Target sequence: MATALIPDESPLCASFRGAGDARDLYRIWVDGPVLQIEACGHWSLAVAKAYDRDIRRIIAACRLISPHLRVIADRSEIPSFDPGGHELLLATYNDILREGDRIALVVDSSVTKGHIRRIAGREETQAFLSLSAARTWVLAYG

Starting binder sequence: MTAEEIIEQLVRVLAYAEEHFSRPALREFRRMQREAARQAPKLTPEERLEHAERTLEVWLEVVEADRRARQ

In silico complex, binder last:
């Protein structure tokens, strides 16, 4: 089996950088039992669609090994979206999330944390002011 | 292989299939993907790792056959 591995030089499971962007608009990777996500900038609908495909692919792979997701999403910067992008990603979230999953959103302020609590609406998603708190929570039941 | 390595390779195989397979081949591949996903929750954590390794082995054979046919 070892002879058939697909080569890749990137430590990331997925990333996206547009032609005019100085940095990746999103980066997704696995760190031990935790799926890590960074996102920033302005996402056209095309970027949102690429993210939808990437995240669904990655989560399908993760669930072969773990019955429940343990996700840390860095939201120190919150992406903005062209029309349709937010709705698409909300649909993605609702399609993939299952009871027992833990999605930690790491934010940079108590105001943002309060807004996310009101918007998320599901106990599987919580906001935290620090990575350490987020990591502790997603791993508590694992 | 570690769980992380298996996940990374599974993601690459899935990406390859989505980009290169014809519609009929991708449809069959997705059937295999759904079957693997249906079995995983029925297993213990150790059994799931073995299941994922076997799944990866099978999917890599399909990818290798596709690569060979394209050359």

The target was a STAS/SEC14 domain-containing protein from Sphingomonas, possibly one domain of it, and the binder was a helical minibinder of 71 residues. All structures and effects on binding described here were computed, and none was measured.

The site centred on a target helix carrying R57, I58, A61, C62, L64 and I65, with strand residue V30 and loop residue P67 alongside. In the starting model, the binder's first helix laid A3, I6, I7, L10 and V11 on this largely nonpolar surface. Binder L14 and A15 packed against target R57, and binder E18 formed a salt bridge with it. From the other helices, A40 met target L64, while R48 and A52 met target I65. Each mutant was made from and compared with the template, meaning the best design up to that point.

P41→S + L49→V + H51→F was predicted to be helpful and became the template. Binder position 41, in the second helix, had no steady target contact as either residue. In the third helix, V49 grazed target I65, which L49 had not steadily reached, and F51 brushed target L64 as the histidine had. Binder R48 also gained a hydrogen bond to the backbone of target R63. The third helix may have settled better against the target, but this mutant alone could not show which substitution mattered.

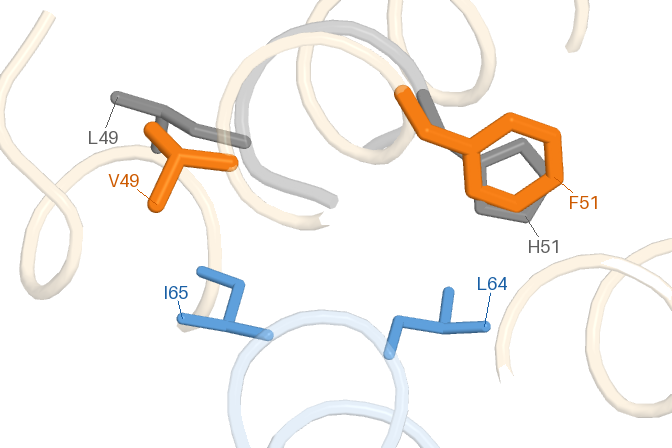
H51→F and L49→V near target L64 and I65, with old side chains in gray, new ones in orange and target residues in blue. Only one of the repeated predictions is pictured each time, with dashes for its possible hydrogen bonds; some don't hold up in repeat predictions, and the text doesn't count them.

For Q9→R + V11→A + W59→F, the prediction was very harmful, and no reliable binding pose emerged. Binder V11 had packed on target R57 and I58, whereas Q9 had only skimmed target T3 and L5, and W59 target L64. Alanine would cover less of the target helix than valine, but any of the three changes could have been responsible.

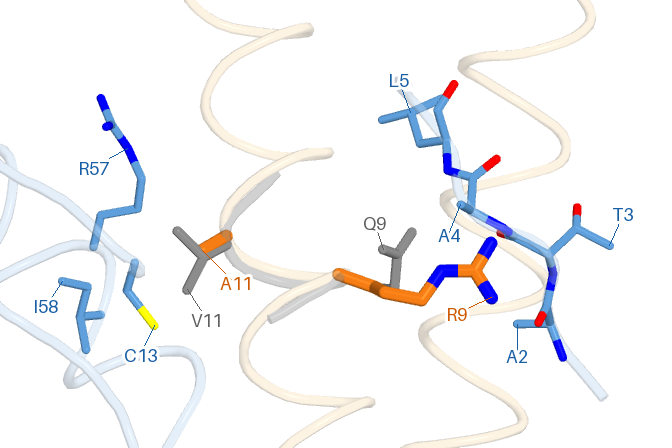
V11→A and Q9→R overlaid on the template's pose, with target T3, L5, R57 and I58 among the residues drawn.

R12→M was also predicted to be very harmful, leaving the binder's placement uncertain. In the template, this first-helix arginine lay against target D8 and formed a salt bridge with it. Methionine keeps a long side chain but has no charge, which suggested that polar interactions with the target's N-terminal stretch mattered.

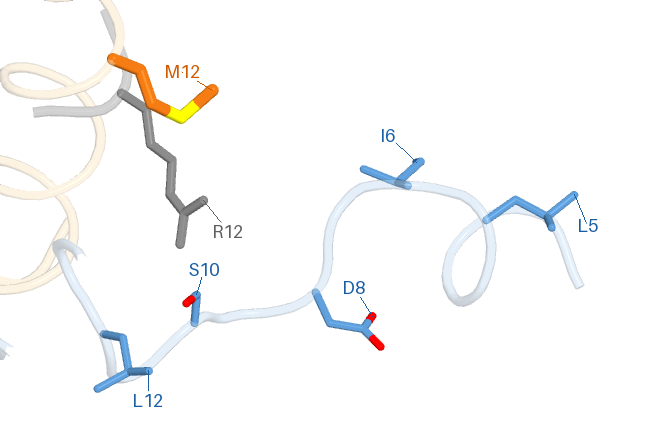
R12→M beside target L5, I6, D8, S10 and L12.

W59→L came out as very harmful in the prediction, with no dependable docked arrangement. The tryptophan, in the binder's third helix, had touched target L64 only lightly, too little to explain so large an effect. Its broad ring may have supported the binder's own helical packing. This result also made W59→F a possible contributor to the earlier loss.

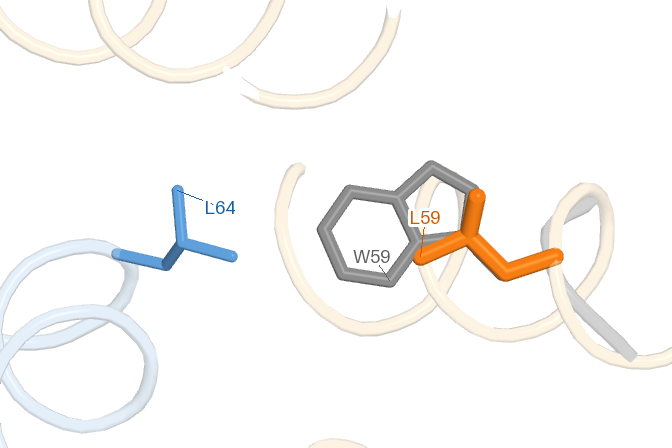
W59→L overlaid on the template's pose, next to target L64.

The model judged R48→M very harmful and could not place the mutant with confidence. Binder R48 had packed on target L64, I65 and P67 while hydrogen bonding to the backbone of R63. Exposed carbonyls at the end of a helix are good partners for arginine. Methionine could imitate the nonpolar stem but not the hydrogen-bonding tip, a plausible reason for the loss.

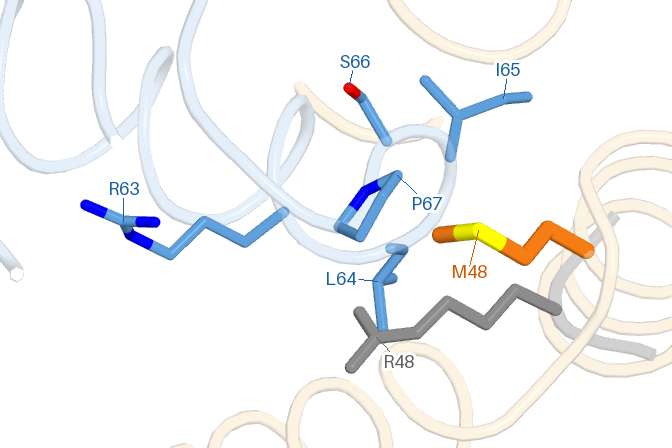
R48→M beside target R63, L64, I65, S66 and P67.

F51→H, which restored the starting residue, was predicted to be harmful. Either ring barely reached target L64. With histidine, binder Q9 and V13 picked up packing on target L5 and I6 respectively, but the hydrogen bond from binder R48 to target R63 disappeared. This isolated a benefit of phenylalanine at position 51, perhaps because the more hydrophobic ring helped position the helix carrying R48.

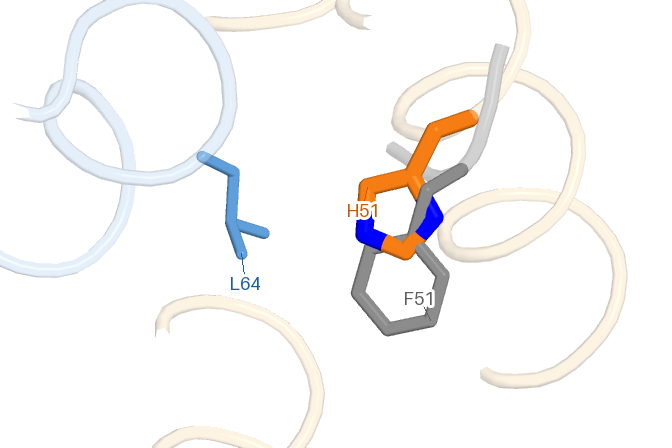
F51→H next to target L64.

A3→M was computed to be very harmful and gave no trustworthy pose. The alanine, near the start of the binder's first helix, had rested on target I65. Methionine is also nonpolar, so size was the likelier problem: a long side chain may not have fitted where the two proteins came so close.

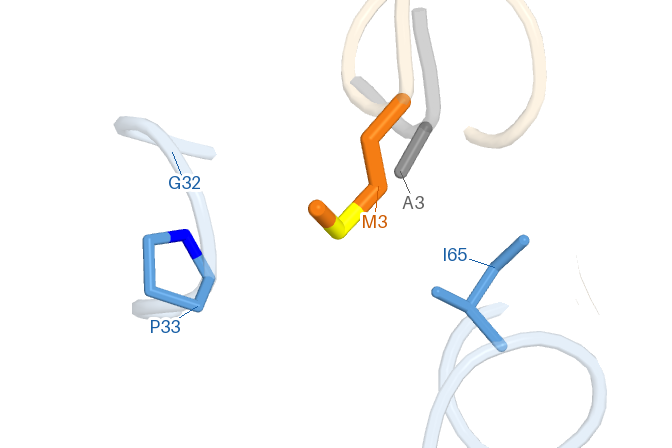
A3→M with target G32, P33 and I65.

Shortening a third-helix acid with E57→D was predicted to be harmful. Both glutamate and aspartate made only a glancing contact with target M1, so the interface offered no explanation. Aspartate is less favorable in helices, and the cost may have arisen within the binder.

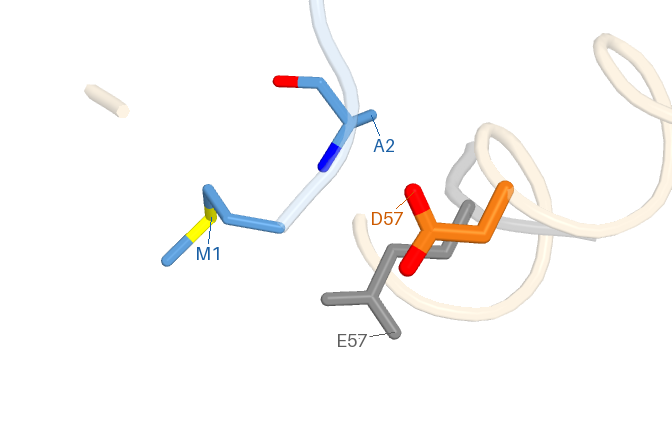
E57→D near target M1 and A2.

L14→Y + R48→Y + F51→Y was very harmful by prediction, and the binding pose became unreliable. Binder L14 had packed on target R57, R48 had gripped the end of the same target helix, and F51 had grazed target L64. Losing R48 may have sufficed, given the methionine result, so the tyrosines at 14 and 51 could not be judged separately.

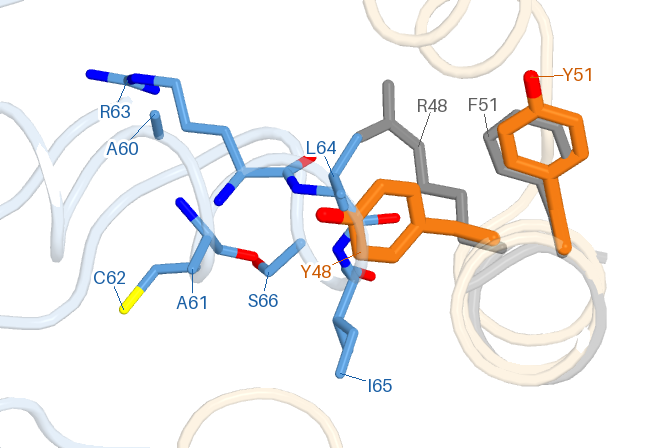
R48→Y and F51→Y overlaid on the template's pose, beside target residues A60 through S66.

With A40→F, the computed effect was very harmful, and no convincing complex formed. This alanine in the binder's second helix had packed directly on target L64. As at position 3, a larger nonpolar residue probably crowded a snug contact.

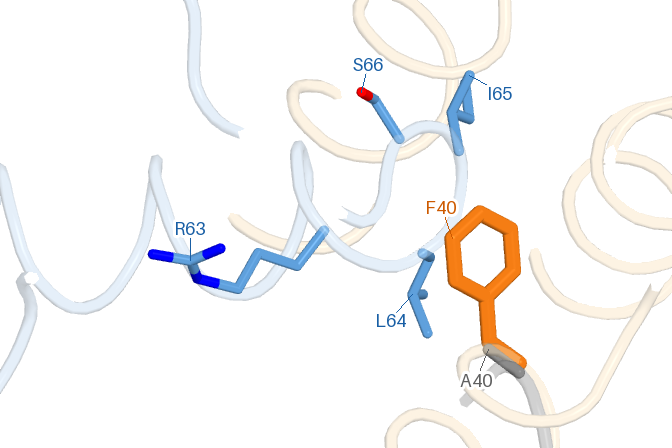
A40→F overlaid on the template's pose, with target R63, L64, I65 and S66.

E53→R was predicted to be helpful, and the template took on this substitution. Neither residue at this third-helix position contacted the target steadily. Elsewhere, binder E4 gained packing on target D31, and binder A3 lost its packing on target I65. These shifts did not clearly explain the improvement, which may have come from a changed charge balance within the binder.

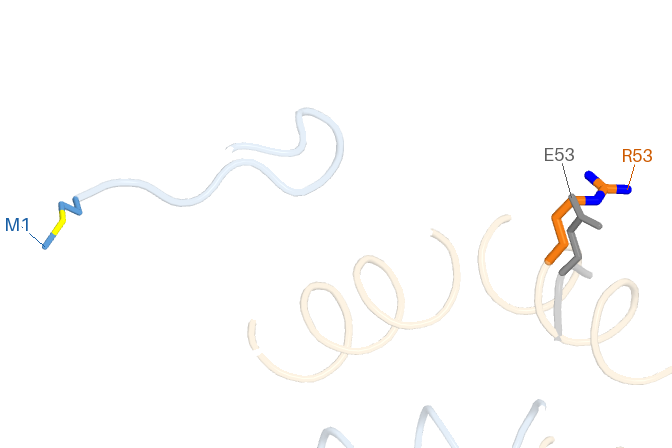
Binder E53→R with target M1.

The prediction for A15→V + E18→N + R48→S was very harmful, with no well-defined pose. In the template, binder A15 packed on target R57 and E18 paired with its charge. Valine added bulk there, and asparagine removed the negative charge. Serine was also too short to reproduce the contacts of binder R48 with target R63, L64, I65 and P67. Each was a plausible cause, and their shares could not be separated.

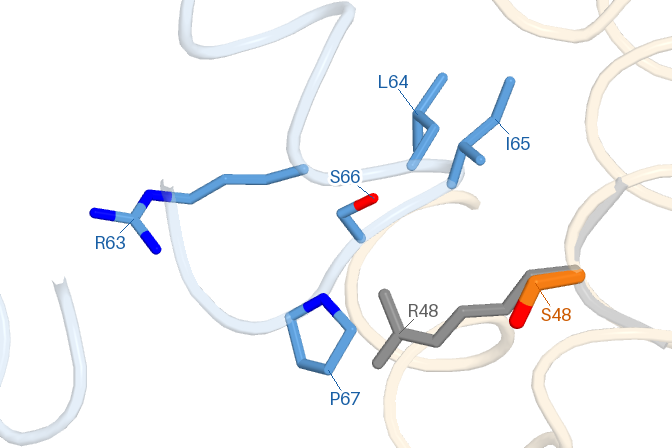
R48→S overlaid on the template's pose, beside target R63 through P67.

V13→A proved very harmful in the calculation. Neither side chain at this first-helix position had a steady target contact, and the only contact lost was the packing of binder E4 on target D31. That seemed too little to account for the result. Valine may instead have helped hold the binder's helices together.

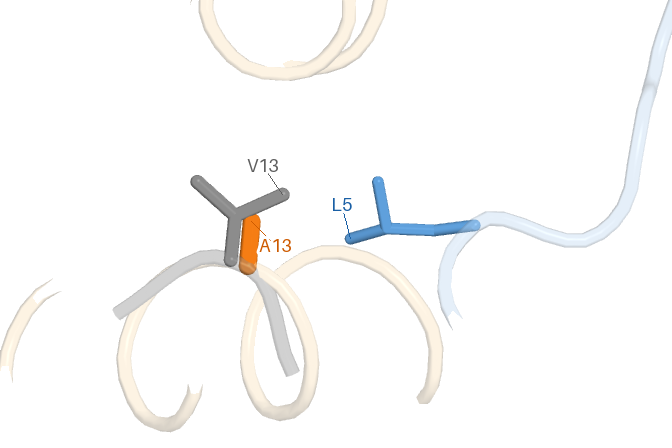
V13→A near target L5.

R12→S was predicted to be very harmful, and the mutant had no credible pose. In this template, binder R12 donated a hydrogen bond to the backbone of target S10. Serine is polar but short, and methionine had been long but nonpolar, so the position appeared to need both the reach and the charged tip of arginine.

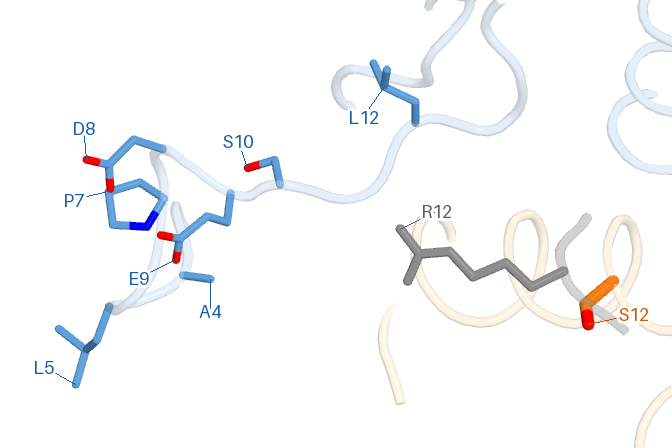
R12→S with target L5, D8, S10 and L12 among the surrounding residues.

Reversing a first-helix charge with E18→R had a very harmful predicted effect. The salt bridge to target R57 was lost, and the new arginine packed against target R53, bringing two positive charges together. Binder E4 also moved away from target V30 and D31. New packing of binder E8 on target L12 and binder A52 on target L64 did not compensate. This basic patch of the target appeared to favor an acidic partner.

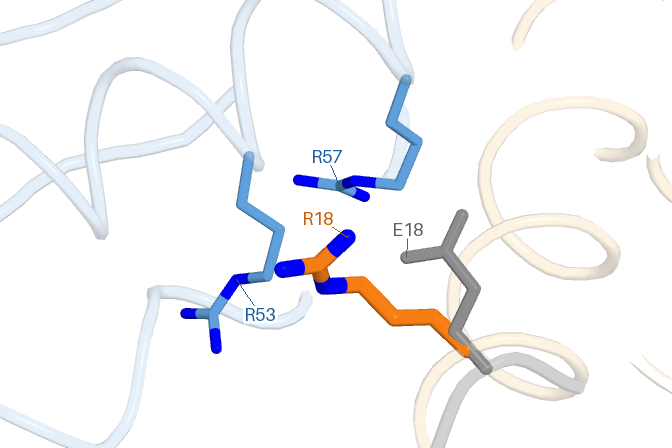
E18→R facing target R53 and R57.

F21→M was predicted to be very helpful and was carried forward. The residue lay in the loop after the binder's first helix and had no steady target contact before or after. Nearby, however, binder E19 gained a salt bridge to target R57, joining E18. The more flexible methionine may have let the end of the helix adjust and bring this second acid into reach.

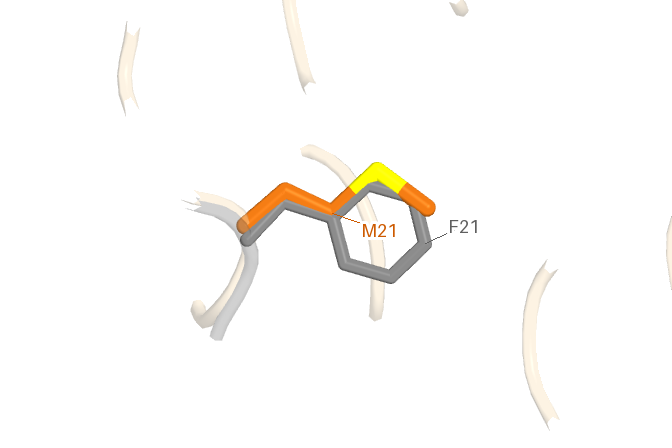
F21→M in the binder, with no target residue close enough to be drawn.

That mutant was the best design overall. It carried F21→M + P41→S + L49→V + H51→F + E53→R, had a confidently modelled interface, and was predicted to be a large improvement on the start.

Final binder sequence: MTAEEIIEQLVRVLAYAEEHMSRPALREFRRMQREAARQASKLTPEERVEFARRTLEVWLEVVEADRRARQ

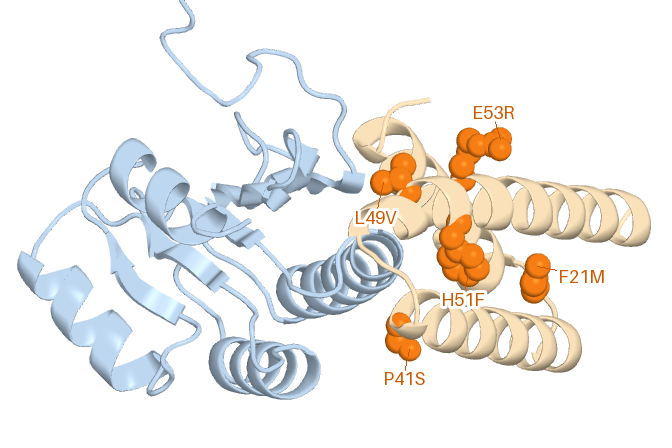
The whole final complex, with the target in pale blue, the binder in pale orange and the side chains that differ from the start as orange spheres.

For this target, the predictions favored a nonpolar binder face with charged residues at its ends. Binder I6, I7, L10 and V11 covered target V30, I58, A61, C62, L64 and I65, although none of them was tested alone. Small side chains suited binder positions 3 and 40, against target I65 and L64. At one end, acids at 18 and 19 paired with target R57. At the other, arginine at 48 combined packing with a hydrogen bond to the backbone of target R63.

The predictions also favored keeping binder R12, although it had no steady target contact in the final model, along with V13, E57 and W59. The preferred F51, R53 and M21 touched the target little or not at all, so their benefits were probably indirect. The changes to avoid were added bulk at 3 or 40, a positive charge at 18, loss of arginine at 12 or 48, and smaller side chains at 13, 57 or 59.